Student: The target is the putative terminase ATPase subunit of prophage MuMc02, from Hyphomicrobiales.

Target sequence: MLIAHDFARAVDPVLMATDCGITPDPWQAELLRLNPKRALLLCSRQSGKTTVTALMALHRAIYETGALVVIVSPSNRQSGEMLRQIKKLHGSLKGAPELVGDAVLKVELANGSRIIALPGTEKTIRGIAGVSLVIIDEASRVDDELLAAVRPMLATRADGSLIALTTPAGKRGFFYEAWHSDDQTWHRVRVAASDCPRISKEFLADELRSLGPARYSEEYELAFVDDAASAFPTAVIERAFTTEVEPLWA

Starting binder: FPEFNDDWTDEEKLEYGRAFFLYFVKETRANGGKRPDDFDNSPVFKLSQEDKEKLLEFAFEYEKQ

This is the structural model for those sequences.
């Protein structure tokens, strides 16, 4: 591999993505190149939000010597899934630093970089400092106690980054409040299923049938709805436009 | 290698990036093909996207020769 090619991957993360066999969508390429310090990704299922954030984690670990990347999800299994995707991307990338440590919830590269999956234990969280990048997957569903424990990790580095990604889960929690705040330090990205031409109308119709209106609205239309209240607003709206009122379900 | 100055013009920043690439090549070749440790936090990441593209065009053209 040319020295200029390795240099080019560092300078342009989109080149690294294509060398992994990933052709980024325009929004993914923009995000990779912008490399924001603080980002909120409100993105539907099937949008590729997990893939782009896995690429961001891998790029940081490869091109920042001794970087520490922390992946947070609602469960160890889900965090382990993202870490497995990162390992797969790494395996597709010629000339990357070798894996010198390879576990379900942790990898270490020959350049000293580490990628760690949480929740793990509270003791594990307290021992983590100097974090280069925190990725919070399914951020609307991560326990507030875990989020509060992660916040000090970012305070130990001025150049640390935070990327949170999710579909909605009610009108509550860190992601909801940050998304709707006027804090302009957040770079906000919204990608609904309707913004993804690759998602077929037939697939979406099947998902609507399978999930029902409330869950479909959350997962594909990115609506923040109250769990209990969402069923009743639909019935109220129909009542306003009909002379007879029937519940949508029994 | 000299430190990046955020107060430089875009043209000065791009010239710094070209010099850094040439330094990177020289050190990589001198180090048996291993990239130098001072690559991380490289100031080239602070260039605009347009200037990054110019830098990469320069880098690939340089190594073709």
């Amino acid at each position: 591999m040319l020295i200029a090619h390795d240099f080019a991957r560092a300078v342009d993360p989109v080149l690294m993505a294509t060398d992994c066999g990933i052709t980024p969508d325009p929004w993914q390429a923009e995000l990779l190149r912008l490399n924001p310090k603080r980002a909120l990704l409100l993105c539907s299922r099937q949008s590729g939000k997990t893939t782009v954030t896995a690429l961001m984690a891998l790029h940081r670990a490869i091109y920042e010597t001794g970087a520490l990347v922390v992946i947070v999800s609602p469960s160890n299994r889900q965090s382990g899934e993202m870490l497995r995707q990162i390992k797969k991307l790494h395996g597709s990338l010629k000339g990357a630093p070798e894996l010198v440590g390879d576990a379900v919830l942790k990898v270490e590269l020959a350049n000293g970089s580490r990628i760690i999956a949480l929740p793990g234990t509270e003791k594990t969280i307290r021992g983590i400092a100097g974090v280069s990048l925190v990725i919070i997957d399914e951020a609307s569903r991560v326990d507030d106690e875990l989020l509060a424990a992660v916040r000090p990790m970012l305070a130990t580095r001025a150049d640390g980054s935070l990327i949170a990604l999710t579909t909605p889960a009610g009108k509550r929690g860190f992601f909801y409040e940050a998304w709707h705040s006027d804090d302009q330090t957040w770079h906000r990205v919204r990608v609904a299923a309707s913004d993804c031409p690759r998602i077929s109308k037939e697939f979406l119709a099947d998902e609507l049938r399978s999930l029902g209106p409330a869950r479909y609205s959350e997962e594909y239309e990115l609506a923040f709805v109250d769990d209990a209240a969402s069923a009743f607003p639909t019935a109220v709206i129909e009542r306003a436009f009909t002379t007879e009122v029937e519940p949508l379900w029994a | 290698f000299p430190e990046f100055n955020d107060d430089w013009t875009d043209e000065e920043k791009l010239e710094y990036g070209r010099a850094f690439f040439l330094y990177f090549v020289k050190e990589t070749r001198a180090n048996g093909g291993k990239r130098p440790d001072d690559f991380d936090n490289s100031p080239v990441f602070k260039l605009s996207q347009e200037d990054k593209e110019k830098l990469l065009e320069f880098a690939f053209e340089y190594e073709k020769q």

Tutor: All structures and binding outcomes here are predictions, with no measurements behind them.

Student: The first round is F21L. In the binder's first helix, F21 rests against target A4 and F7. What does leucine do?

Tutor: It ranks far worse than the start. No reliable bound pose emerges, so its contacts are unknown. Leucine may be too small to replace the ring that meets target F7.

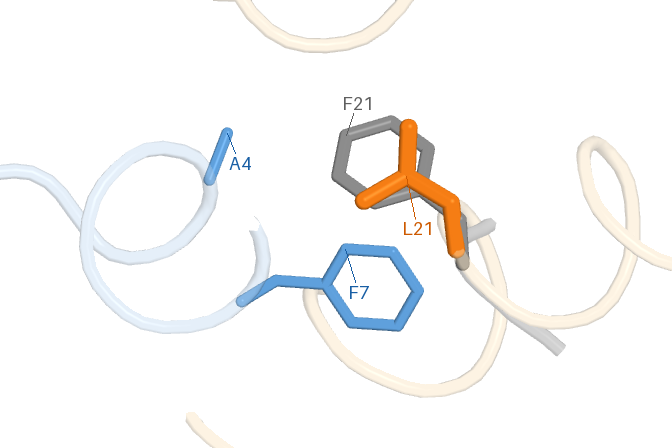
F21L beside target A4 and F7, with the old side chain gray, the new one orange and target residues blue. Dashes in these pictures mark polar contacts in a single prediction; the description keeps to bonds found in a majority of the models.

Student: Binder loop residue R35 forms a salt bridge with target D6, hydrogen-bonds to the backbone of target I62 and touches target Y63. What about R35K?

Tutor: The replacement is predicted to diminish binding. Lysine keeps only the salt bridge, suggesting that arginine's broad, flat tip offers more than positive charge.

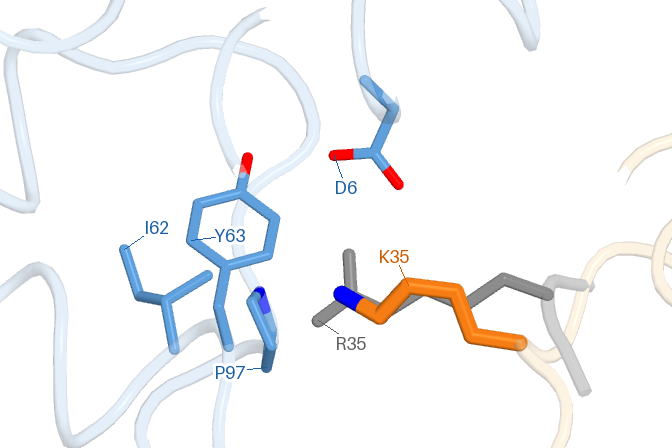
R35K with target D6, I62, Y63 and P97.

Student: T28, in the binder's first helix, touches target I3. How does T28N fare?

Tutor: It ranks worse. Asparagine still touches I3, so the contacts don't explain it. Perhaps threonine's methyl group suits that hydrophobic neighbor better than an amide does.

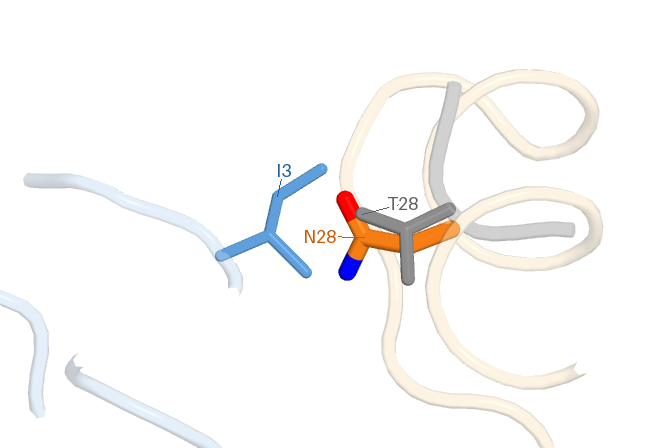
T28N beside target I3.

Student: Q49, in the binder's third helix, lies against target R33. And Q49Y?

Tutor: That design is predicted to bind more weakly. Tyrosine keeps the contact and adds a hydrogen bond to R33, leaving the decline unexplained. An extra hydrogen bond is no guarantee of improvement.

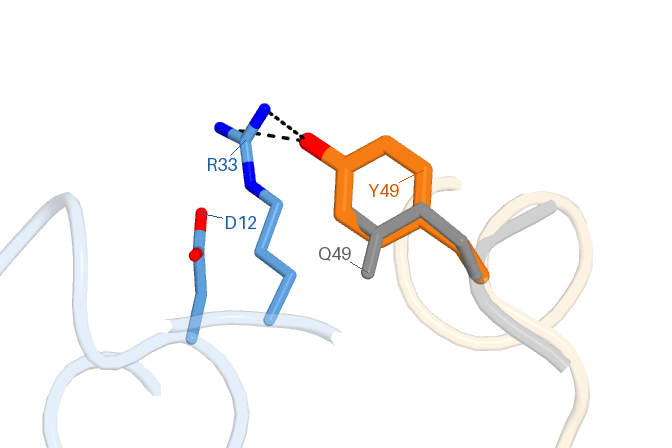
Q49Y with target D12 and R33.

Student: In the same helix, binder E63 touches target L2, I3 and A4, and hydrogen-bonds to the backbone of the latter two. What happens with E63R?

Tutor: It ranks far worse. Arginine touches target L2 and A4 and hydrogen-bonds to target H5, but the backbone bonds disappear. Binder L56 also loses target F7, and binder F60 loses target A4 and H5. Target I3 and A4 begin a helix, where exposed backbone NH groups probably favor an acceptor such as glutamate.

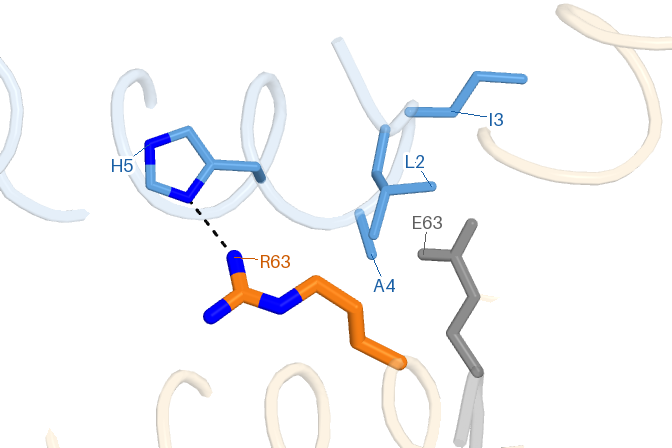
E63R with target L2, I3, A4 and H5.

Student: Back at binder R35, with its links to target D6, I62 and Y63, what does R35P do?

Tutor: Weaker binding is predicted. Proline only grazes D6, and binder D40 loses contact with target E64. The likely cost is arginine's charge and reach, though proline may also reshape the loop.

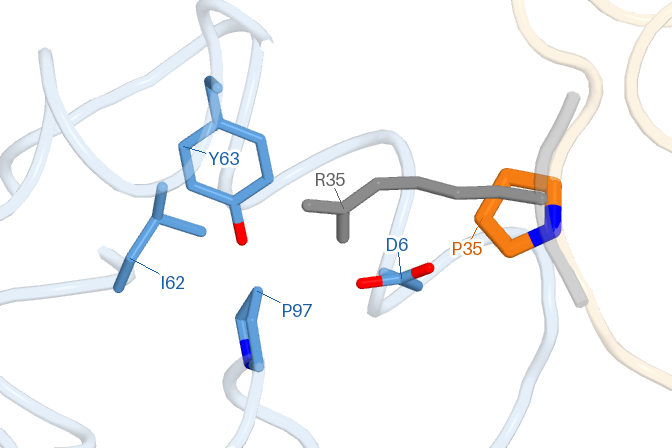
R35P with target D6, I62, Y63 and P97.

Student: E63L puts a hydrophobic side chain where the binder's glutamate meets target L2, I3 and A4. How does it compare?

Tutor: It is predicted to diminish binding sharply, and the binder cannot be placed with confidence. Like arginine, leucine has no side-chain acceptor for those backbone NH groups, which could explain both results.

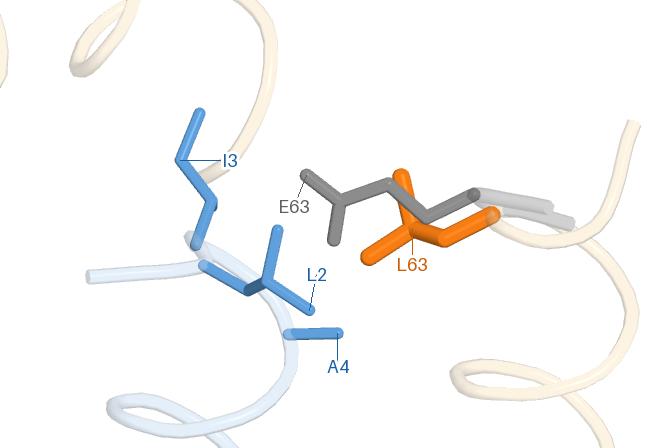
E63L with target L2, I3 and A4.

Student: F60, in the binder's third helix, sits against target A4, H5 and A8. What about F60W?

Tutor: This one ranks worse. Tryptophan keeps those neighbors and also reaches target L2, so the contacts offer no clear cause. The larger ring may fit less comfortably.

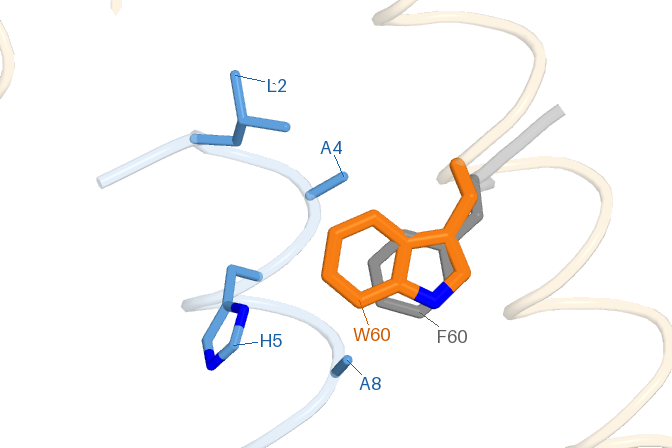
F60W with target L2, A4, H5 and A8.

Student: Next door, binder A59 just brushes target A4. What does A59V bring?

Tutor: It is predicted to bind more tightly, and it succeeds the start as the best design so far. Valine settles against target A4 and F7, plausibly filling space that alanine leaves empty. Its neighbors adjust: binder L56 trades target F7 for D12, and binder F60 trades target A4 and H5 for L15.

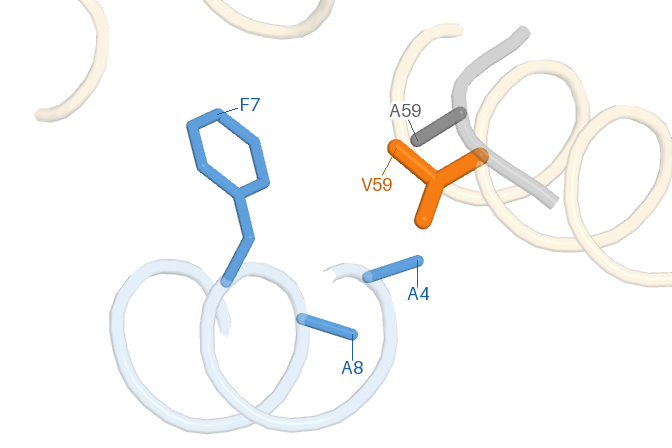
A59V with target A4, F7 and A8.

Student: With V59 carried forward, binder R35 still meets target D6, I62 and Y63. How does R35K do in this setting?

Tutor: It ranks worse than the best design so far. Again only the salt bridge to D6 survives, reinforcing the inference that charge alone is insufficient.

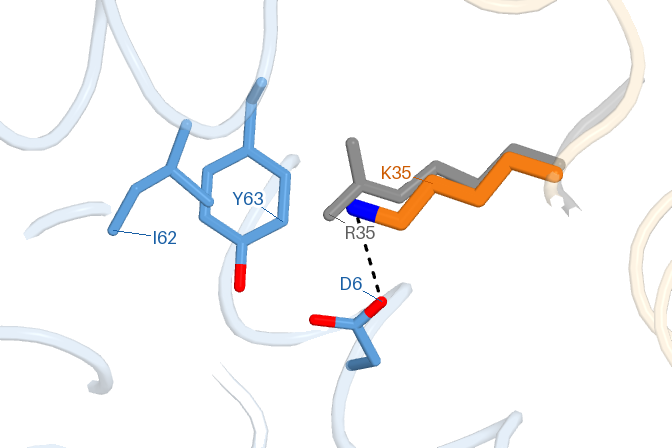
R35K with target D6, I62 and Y63.

Student: L56, in the binder's third helix, now touches target A8, V11 and D12. What follows from L56F?

Tutor: Predicted binding is much weaker. Phenylalanine touches the same residues, but binder F45 loses target A10 and binder F60 loses target L15. The bulkier ring may push nearby parts of the interface apart.

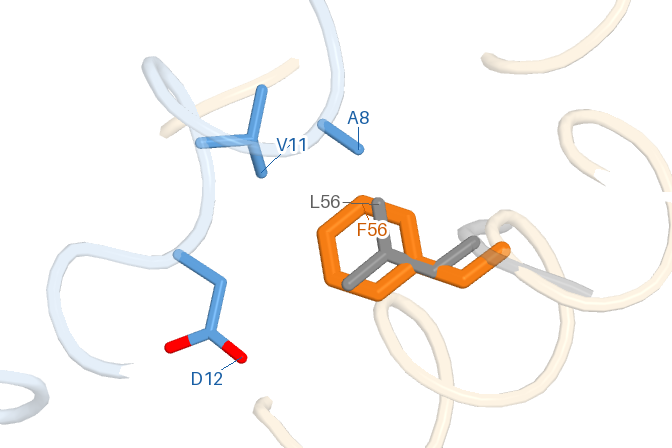
L56F with target A8, V11 and D12.

Student: F21Y adds a hydroxyl to the binder ring that rests on target A4 and F7. How does this round go?

Tutor: The design ranks worse. Tyrosine keeps both contacts, while binder L56 shifts from target D12 back to F7 and binder F60 loses target L15. The hydroxyl may be awkward in this nonpolar patch. Together with leucine's result, that suggests a preference for a plain aromatic ring.

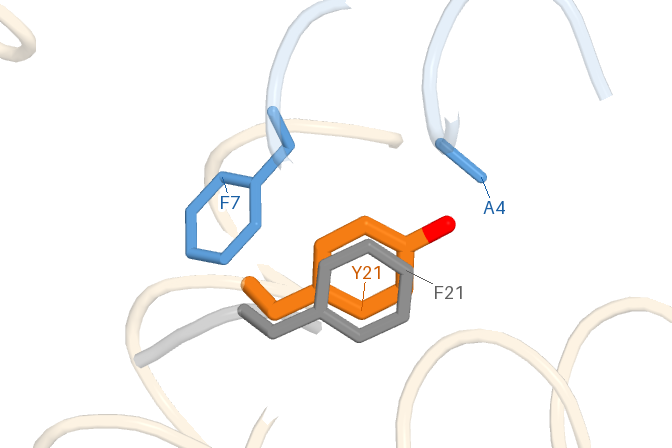
F21Y beside target A4 and F7.

Student: R35G removes the binder side chain that reaches target D6, I62 and Y63. What is the effect?

Tutor: Glycine is predicted to diminish binding. It makes no lasting contact with the target. Lysine, proline and glycine all fall short, probably because none supplies arginine's combination of charge, hydrogen bonding and packing.

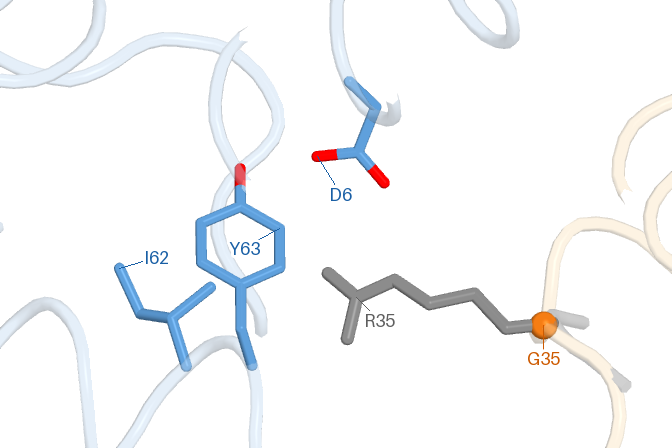
R35G with target D6, I62 and Y63.

Student: V44, in the binder's second helix, touches target F7 in the best design so far. And V44L?

Tutor: It is predicted to boost binding and is carried forward. Leucine also touches F7, but the surroundings shift. Binder F24 gains target D6, binder D37 gains target A110, and the backbone of binder F39 hydrogen-bonds to target T65. Meanwhile, binder R29 leaves target I3, binder F39 leaves target F7, and binder R35 loses its bond to target I62. The longer side chain may reseat the binder, so the benefit could be spread across the interface.

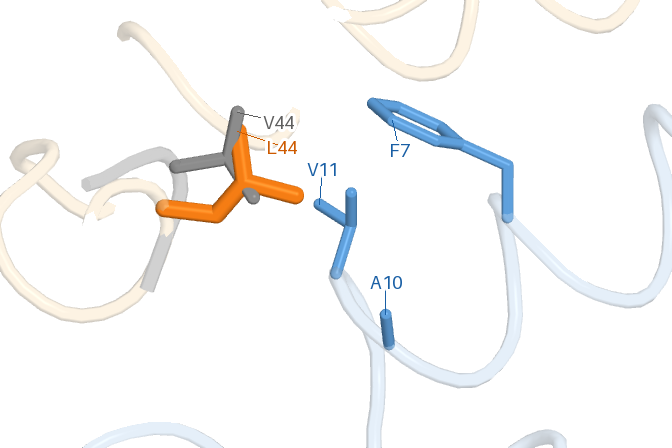
V44L with target F7, A10 and V11, the old binder overlaid on the new pose.

Student: A19, in the binder's first helix, has no consistent contact with the target. What does A19E do?

Tutor: It ranks about level with the best design so far, so alanine stays. Glutamate makes no lasting contact either, which probably explains the indifference. Binder R35 regains its bond to the backbone of target I62, without evident benefit.

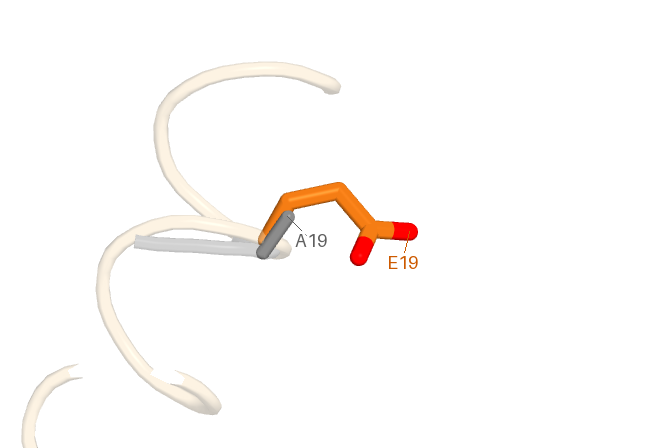
A19E, with no target residue close enough to be drawn.

Student: Which design comes out best overall?

Tutor: The one carrying A59V and V44L. It ranks far better than the start, and its interface is predicted with confidence.

Final binder: FPEFNDDWTDEEKLEYGRAFFLYFVKETRANGGKRPDDFDNSPLFKLSQEDKEKLLEFVFEYEKQ

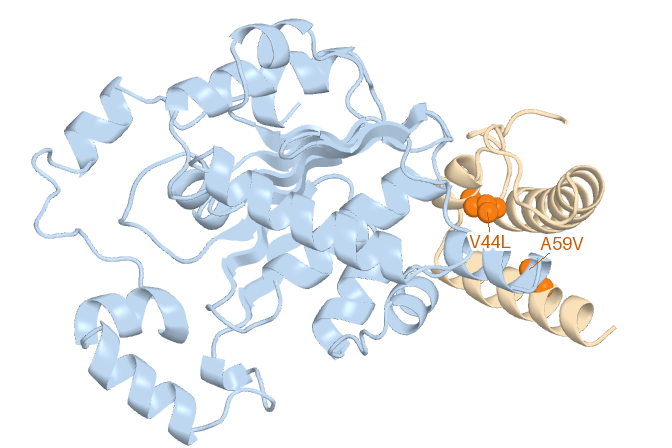
The final complex, with the target pale blue, the binder pale orange and the side chains changed by V44L and A59V as orange spheres.

Student: What does this target want from a binder?

Tutor: The predictions favor a closely fitted hydrophobic surface around target I3, A4, F7, A8 and V11. Binder F20, F21, F24, L44, L55 and V59 surround target F7, while binder V25 and T28 cover target I3. Modest growth helps at binder positions 44 and 59, to leucine and valine. Among the side chains tried, phenylalanine is preferred at 21 and 60, leucine at 56, threonine at 28 and glutamine at 49.

They also favor two charged binder residues: R35, which pairs with target D6 and lies against target Y63, and E63, at the start of the target's helix. The final model shows E63 only touching target L2 and A4, so its backbone bonding remains a tentative explanation.

The predictions argue against replacing either charged residue, putting larger rings at binder positions 56 and 60, removing the ring at 21, or adding polarity at 21 and 28.